The target is the thiosulfate sulfurtransferase GlpE from Mycobacteriales.

Target sequence: MSRIDRILDAARSRYRRLPADEVPEALRRGAVLVDIRPQAQRAREGEVPGALVIERNVLEWRCDPTSDARLPQAVDDDVEWVILCSEGYTSSLAAAVLLDLGLHRATDVIGGYHALQAAVLLAELEPLGRC

Starting nanobody, numbered sequentially along the chain: EVQLVESGGGLVQPGGSLTLSCAASGSTSNILLTAWYRQAPGKKRELVAGILSSGRTKYMDSVKGRFTISRDNAKNSVYLQMNSLRAEDTAVYYCAAYALGPGPGGGLAEYWGQGTLVTVSS

Predicted complex (target, then binder):
Amino acid sequence: MSRIDRILDAARSRYRRLPADEVPEALRRGAVLVDIRPQAQRAREGEVPGALVIERNVLEWRCDPTSDARLPQAVDDDVEWVILCSEGYTSSLAAAVLLDLGLHRATDVIGGYHALQAAVLLAELEPLGRC
Amino acid sequence: EVQLVESGGGLVQPGGSLTLSCAASGSTSNILLTAWYRQAPGKKRELVAGILSSGRTKYMDSVKGRFTISRDNAKNSVYLQMNSLRAEDTAVYYCAAYALGPGPGGGLAEYWGQGTLVTVSS
């Protein structure tokens, strides 16, 4: 097991990760879905309607309710931040850092954008590889 | 990388039952969705049923109440129980898996089995 895999496992042990098909319910209860992918990845892979875009390099300052750089959504420590990346790796590390800040409801999406994509494909009854 | 092996196809009379199996090997923990498709001669391949890694399922309307998709994680297998079979269910049935590639940056990959023929006739 690599050092980064151990750090990843440790991060994931601190909270319950969110399955992609539970994201709609999280949004209904007021969670803020955050897409931390760089613009180039979003352009290649697809946008997520309803997600707040905060790229990884500034995430902590945008989500910290005590930061002068905070976004309007960062109202207190009780915001449910749901972090999304492409495959669900860096989003776990990001969620753990938000927990370190006291944002105790921070979590991430298992399988990232691609898991959301798979859930949409099932709902739309379309095979991926038809082209 | 994921490899899929289907089994369970065959000839059955109308009203009969078959169970299809899809055994997965390789990087099976990365599978996000497993689905059964079917293709009758001269028709487009269509989704029959699917199961997400979370356990959520979906069925095409014409098979609801007759077909059940299930997963056995210990055996890395997905099953399609087909009951009350009709002539219109005759097709080659394919198992497909949609999985994350290895490590960060691997993307989403699509894997297919070879297909198993189901024939429903008197």
């Amino acid at each position: 097991m690599s050092r980064i895999d151990r750090i990843l496992d440790a991060a994931r042990s601190r909270y319950r990760r969110l399955p992609a098909d539970e994201v709609p319910e999280a949004l209904r209860r007021g969670a803020v879905l955050v897409d931390i992918r760089p613009q180039a990845q979003r352009a290649r892979e697809g946008e997520v309607p309803g997600a707040l875009v905060i790229e990884r390099n500034v995430l902590e300052w945008r989500c910290d309710p005590t930061s002068d750089a905070r976004l309007p959504q960062a109202v207190d420590d009780d915001v449910e931040w749901v972090i999304l990346c492409s495959e669900g790796y860096t989003s776990s590390l990001a969620a753990a850092v938000l927990l370190d800040l006291g944002l105790h409801r921070a979590t991430d999406v298992i399988g990232g954008y691609h898991a959301l994509q798979a859930a949409v494909l099932l709902a739309e009854l379309e095979p991926l590889g038809r082209c | 990388e994921v490899q899929l092996v289907e089994s369970g196809g065959g000839l059955v009379q109308p009203g009969g039952s078959l169970t299809l199996s899809c055994a997965a090997s390789g990087s099976t923990s990365n599978i996000l969705l497993t689905a059964w498709y079917r293709q009758a001669p001269g028709k487009k391949r269509e989704l029959v049923a699917g199961i997400l890694s979370s356990g959520r399922t979906k069925y095409m309307d014409s098979v609801k109440g007759r077909f059940t998709i299930s997963r056995d994680n210990a055996k890395n297998s997905v099953y399609l129980q087909m009951n009350s079979l009709r002539a219109e269910d005759t097709a080659v049935y394919y198992c497909a898996a949609y999985a994350l590639g290895p490590g960060p940056g691997g993307g989403l990959a699509e894997y297919w089995g070879q297909g198993t023929l189901v024939t429903v006739s008197s």

All structures and effects on binding described here are computed, and none has been tested by experiment.

## Trial 1: Positions 100 and 103

With L100->I and G103->S in the binder's CDR3, predicted binding rises relative to the starting design. L100 lies against target E87 and H114, whereas I100 keeps only H114. G103 grazes target Y89, and S103 has no lasting partner. The pose shifts: binder L33 gains target L121, and binder L52 and L108 gain target A118, while some contacts with target D21, Y89 and A123 lapse. Better nonpolar packing may explain the gain, though neither substitution can be credited alone. This variant becomes the current lead.

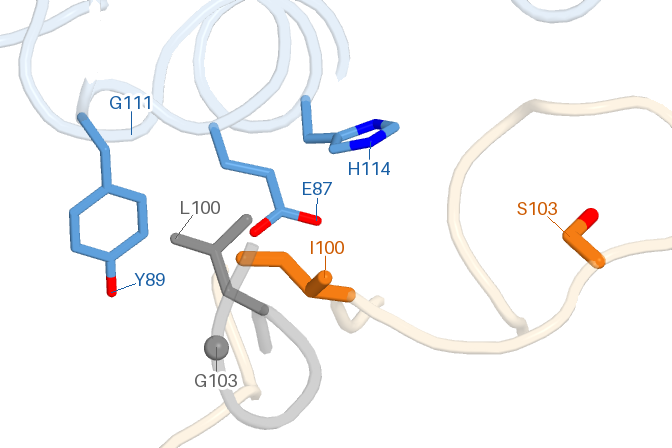
L100->I and G103->S, with old side chains in gray, new ones in orange, and target E87, Y89, G111 and H114 in blue. The close-ups each come from a single predicted structure, whose polar contacts are dashed; the text counts only contacts that most of the models share.

## Trial 2: Position 101

A binder carrying G101->I in CDR3 is predicted to bind far more weakly than the current lead. G101 makes no steady contact with the target, and the variant cannot be placed reliably, so contacts do not explain the loss. The loop may need glycine's small size or its unusual range of backbone angles. G101 stays.

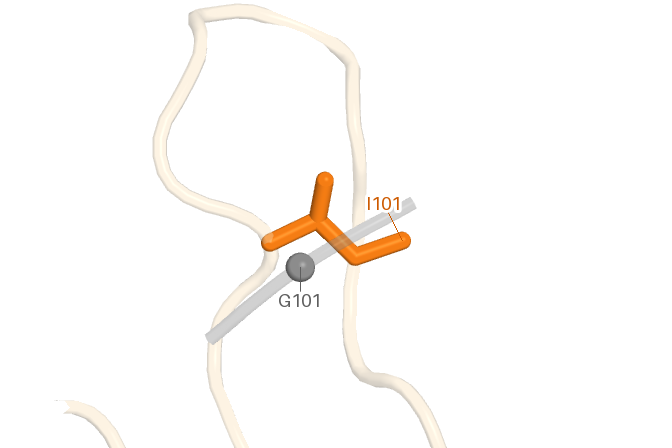
G101->I overlaid on the earlier design's pose, with no target residue near enough to draw.

## Trial 3: Positions 32 and 98

With L32->I in CDR1 and Y98->V in CDR3, the modeled grip on the target loosens sharply. In the current lead, L32 rests on target H114 and A118, and Y98 on target L121. The variant has no dependable binding mode. Valine may be too short to stand in for tyrosine, or isoleucine's branching may fit this helical surface poorly. Neither is kept.

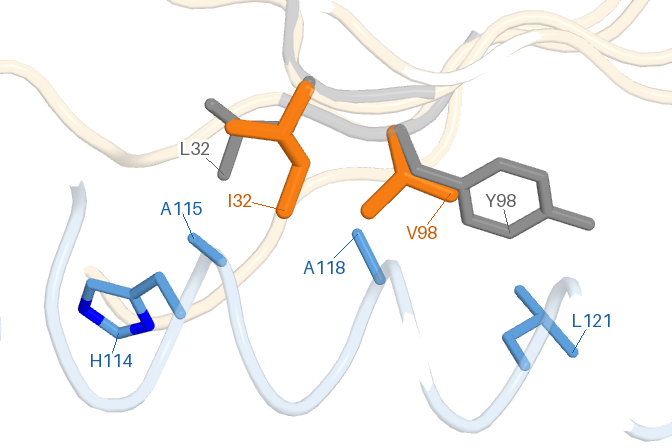
L32->I and Y98->V overlaid on the earlier pose, with target H114, A115, A118 and L121.

## Trial 4: Position 33

In the L33->D variant, the predicted interaction is greatly weakened. This CDR1 leucine sits against target L121 and L122, and with aspartate no convincing complex emerges. A likely reason is the cost of stripping water from a carboxylate beside leucine side chains, which offer it no polar partner. L33 is retained.

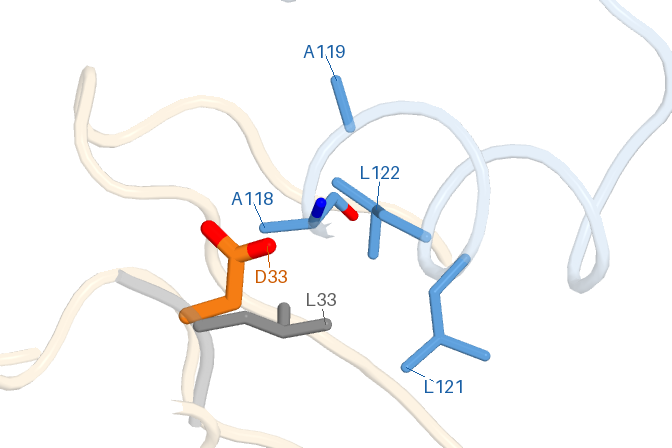
L33->D overlaid on the earlier pose, with target A118, A119, L121 and L122.

## Trial 5: Positions 50 and 52

For G50->L with L52->I in CDR2, the prediction is severely impaired binding. G50 just brushes target L122, while L52 spans target D21, A118, A119 and L122. The variant's placement is uncertain. Leucine at 50 may crowd a close approach, and isoleucine at 52 may spoil a fit that depends on shape. Both are discarded.

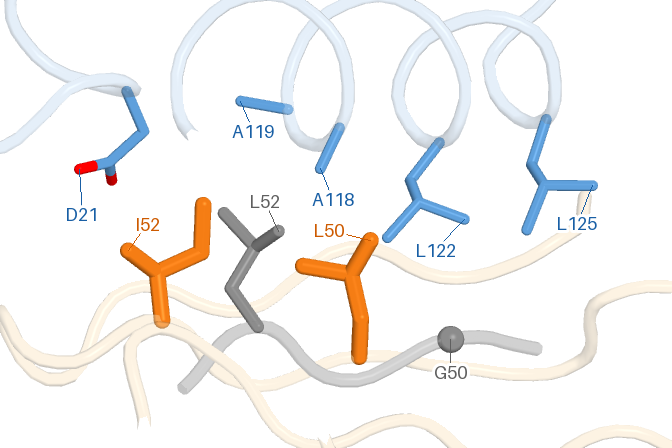
G50->L and L52->I beside target D21, A118, A119, L122 and L125.

## Trial 6: Positions 100 and 101

The expected consequence of I100->L with G101->I in CDR3 is much weaker binding. The current lead's I100 touches target H114 and its G101 has no regular partner, but the variant gives no reliable structure to compare. G101->I is sufficient for such a loss in trial 2, and restoring L100 does not rescue it. The current lead stands.

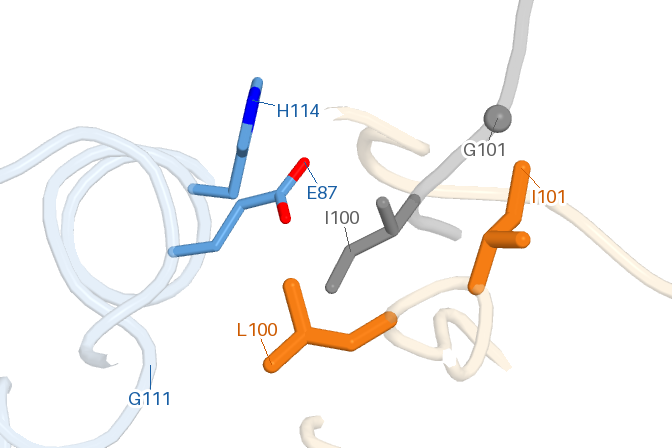
I100->L and G101->I with target E87, G111 and H114.

## Trial 7: Positions 54 and 59

With S54->N and Y59->W in the binder's CDR2, predicted binding is level with the current lead. S54 only skims target D21, whereas N54 hydrogen-bonds to it, and binder R56 gains a salt bridge to target E22. Neither aromatic residue at 59 engages the target. The new polar contacts may do little more than replace interactions with water. Neither substitution is carried forward.

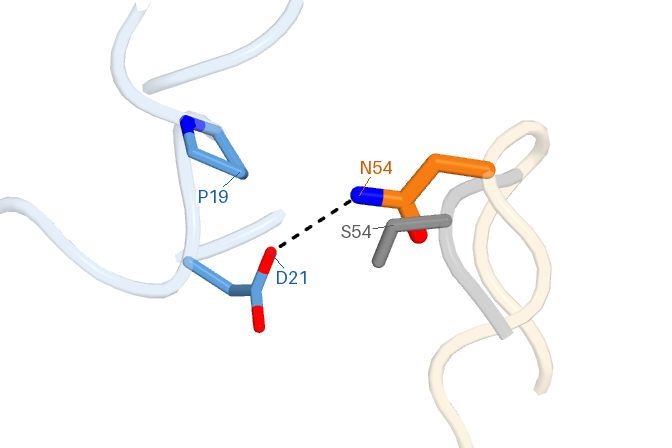
S54->N beside target P19 and D21.

## Trial 8: Positions 32 and 106

A binder with L32->P in CDR1 and G106->R in CDR3 is expected to bind much more weakly than the current lead. L32 covers target H114 and A118, and G106 lightly touches target R44 and E45. The variant settles into no clear pose. Proline could distort CDR1, while arginine could restrict the glycine-rich loop or repel target R44. The causes cannot be separated, and both substitutions are dropped.

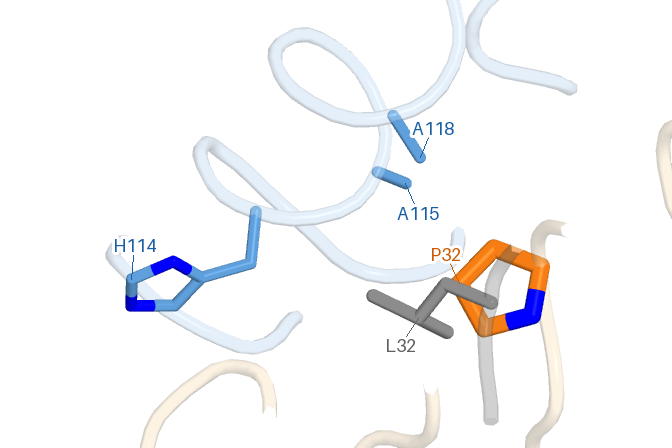
L32->P with target H114, A115 and A118.

## Trial 9: Position 100

The modeled grip of the I100->T variant neither tightens nor loosens. In this CDR3 position, threonine lies against target H114 just as isoleucine does. Both branch at the beta carbon, which suggests that a compact branched shape serves here even when it is partly polar. The current lead keeps I100.

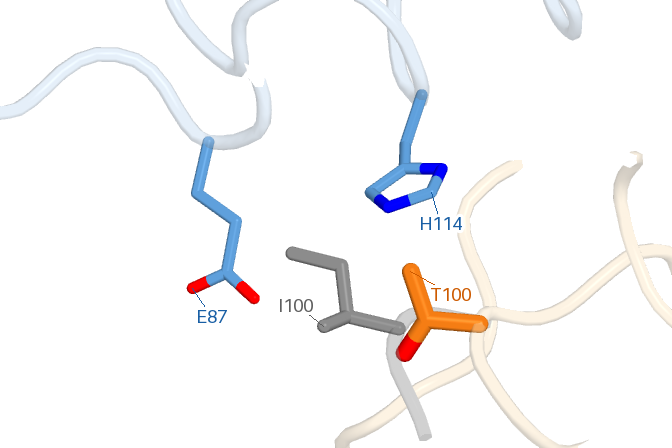
I100->T beside target E87 and H114.

## Trial 10: Positions 101 and 110

In the CDR3 variant combining G101->I and E110->Q, the computed interaction is far weaker. Neither original residue holds a steady target contact in the current lead, and the variant has no trustworthy pose. The result matches the other trials containing G101->I, so it reveals little about removing the charge at 110. Neither is adopted.

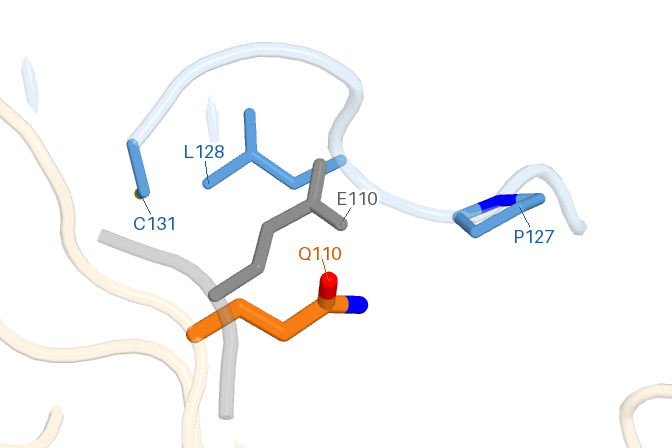
E110->Q with target P127, L128 and C131.

## Trial 11: Positions 100 and 110

For I100->L with E110->I in CDR3, the prediction is impaired binding. L100 reaches target E87 and G111 in addition to H114, while position 110 stays unengaged. As the pose shifts, binder S54, P104 and G105 regain contacts with target D21, Y89 and E87, respectively. However, binder L33 and Y98 leave target L121, and binder L108 leaves target Q117. The lost packing may outweigh the recovered contacts, partly reversing trial 1, although E110->I could also contribute. The current lead is unchanged.

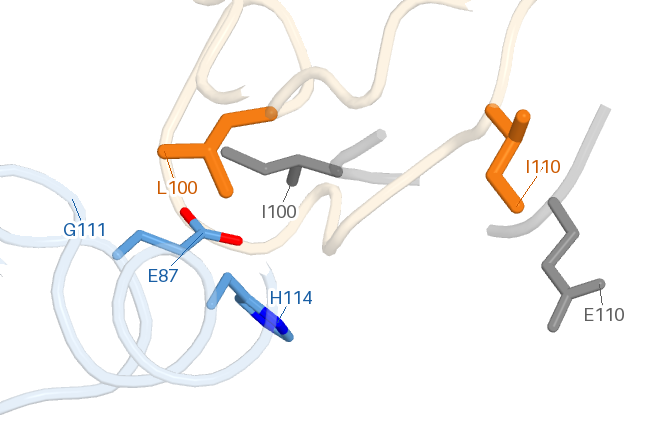
I100->L and E110->I with target E87, G111 and H114.

## Trial 12: Positions 33 and 58

The predicted consequence of L33->I in CDR1 with K58->W in CDR2 is a large loss of binding. Both original side chains meet target L122, and L33 also meets target L121. No well-defined complex forms with the replacements. Isoleucine's different branching or tryptophan's bulk may disturb this shared patch despite their hydrophobic character. Both are set aside.

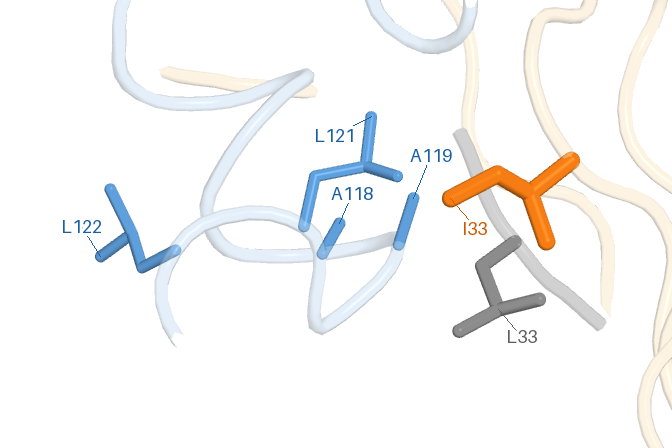
L33->I beside target A118, A119, L121 and L122.

## Trial 13: Positions 56 and 108

With R56->K in CDR2 and L108->A in CDR3, predicted binding goes up against the current lead. K56 still touches target D21 but lacks arginine's salt bridge, and A108 keeps target H114 while giving up Q117 and A118.

The pose also shifts. Binder framework residue Y37 now lies against target P127 and hydrogen-bonds to the backbone of target L128, and binder S54 recovers its hydrogen bond to target D21. Binder L33 and Y98 lose target L121. The smaller side chains may together permit a better overall seating. This variant becomes the current lead.

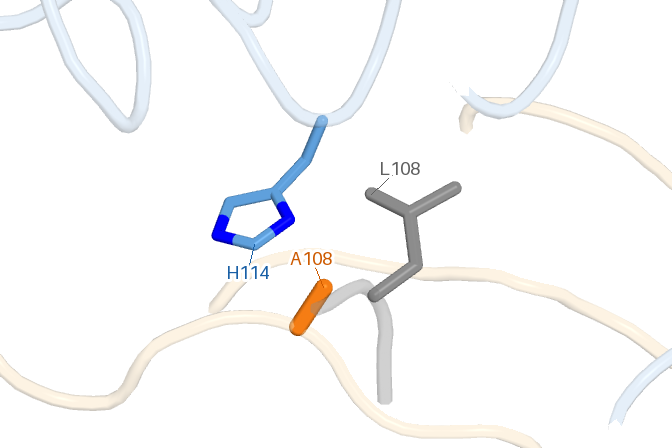
L108->A beside target H114, with the old binder overlaid on the new pose.

## Trial 14: Position 53

A binder carrying S53->Y in CDR2 is predicted to bind more strongly than the current lead. Serine has no stable partner, whereas tyrosine nestles against target P19, I110 and A115 and hydrogen-bonds to the backbone of target A20 and I110. Binder L52 loses target L122. Tyrosine appears to suit this site because its ring covers nonpolar side chains while its hydroxyl can pair with main-chain groups. The substitution joins the current lead.

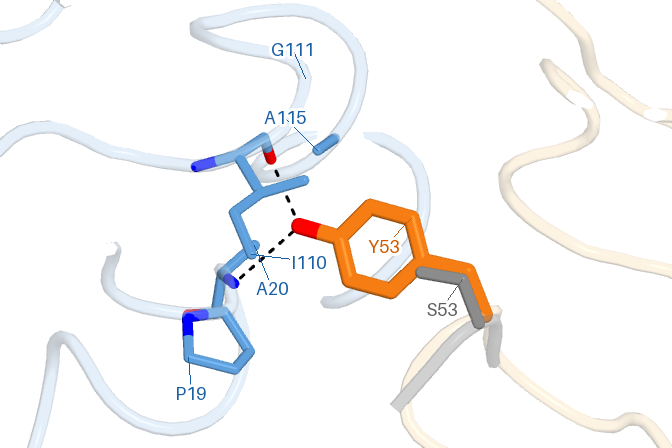
S53->Y with target P19, A20, I110, G111 and A115.

## Trial 15: Positions 50 and 53

With G50->Q and Y53->A in CDR2, the computed grip loosens greatly. Q50 presses on target L122, which glycine hardly reaches, but A53 retains none of tyrosine's contacts. Binder L52 and K58 lose target A118 and L122, respectively, and binder Y98 loses its hydrogen bond to target H114. Removing the ring probably accounts for part of the decline, and glutamine may add to it by displacing its neighbors. G50 and Y53 stay.

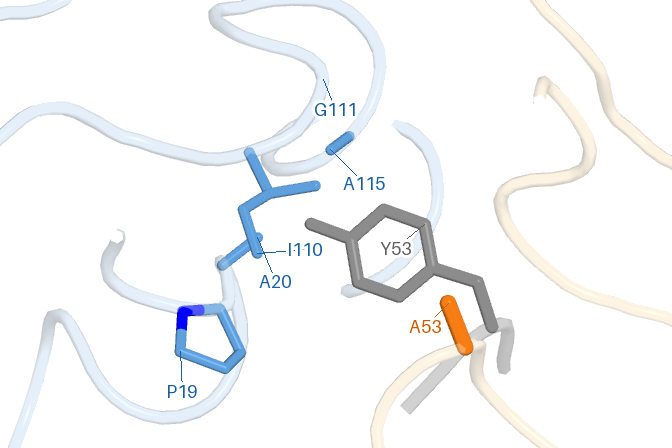
Y53->A with target P19, A20, I110, G111 and A115.

## Trial 16: Position 105

The expected consequence of G105->D in CDR3 is essentially preserved binding. D105 keeps the backbone hydrogen bond to target E87 and adds a salt bridge to target R44. Meanwhile, binder S103 and G106 lose backbone hydrogen bonds to target Y89 and E87, respectively. These changes plausibly cancel, and the substitution is not carried forward.

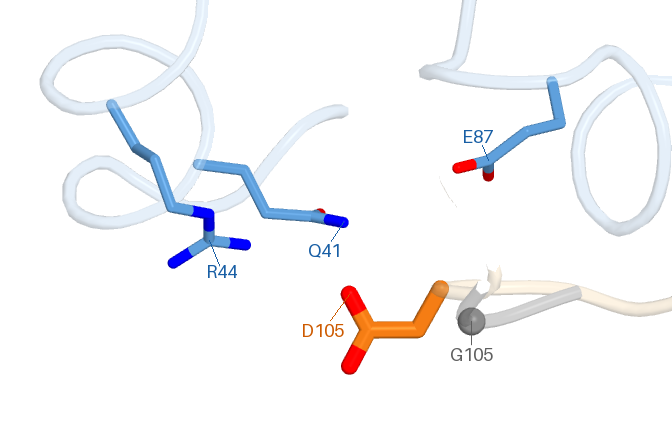
G105->D with target Q41, R44 and E87.

## The resulting design

The best design overall comes from trial 14. It carries S53->Y, R56->K, L100->I, G103->S and L108->A, and is predicted to bind far better than the starting nanobody, with a confidently modeled interface.

Final sequence: EVQLVESGGGLVQPGGSLTLSCAASGSTSNILLTAWYRQAPGKKRELVAGILYSGKTKYMDSVKGRFTISRDNAKNSVYLQMNSLRAEDTAVYYCAAYAIGPSPGGGAAEYWGQGTLVTVSS

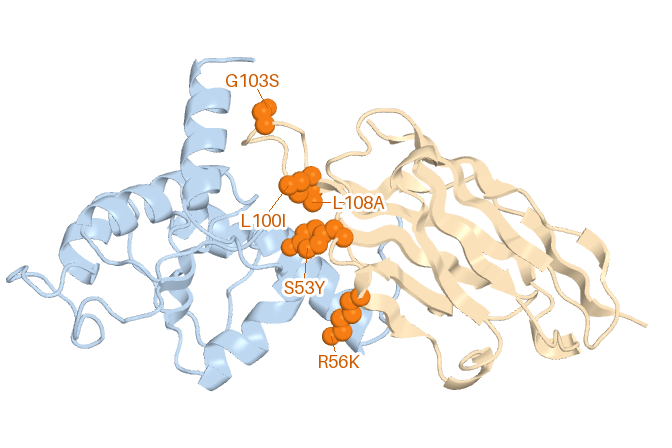
The whole final complex, with the target in pale blue, the binder in pale orange and side chains that differ from the start as orange spheres.

## What the target wants from a binder

The predictions favor closely fitted, largely nonpolar side chains against the target's helical surface from H114 to L122, supplied by binder L32, L33, L52 and Y98, with K58 alongside. The clearest individual gain is tyrosine at binder position 53, which combines ring packing with hydrogen bonds to the target backbone. Nearby, binder S54 and K56 meet target D21, while binder Y37, L47, E110 and W112 hold the target's loop from L125 to G129.

In CDR3, the favored design keeps glycine at 101 and uses backbone hydrogen bonds to engage target E87 and Y89. Against target H114, isoleucine or threonine serves at binder position 100, and alanine at 108 is favored in combination with K56.

The predictions argue against aspartate at binder position 33 and isoleucine at 101. Enlarging binder G50 or replacing L32, L52, K58 or Y98 also looks risky, although that evidence comes only from paired substitutions. Added salt bridges to target E22 or R44 bring no net predicted gain in the variants tried, which suggests that fit matters more here than extra charge pairing.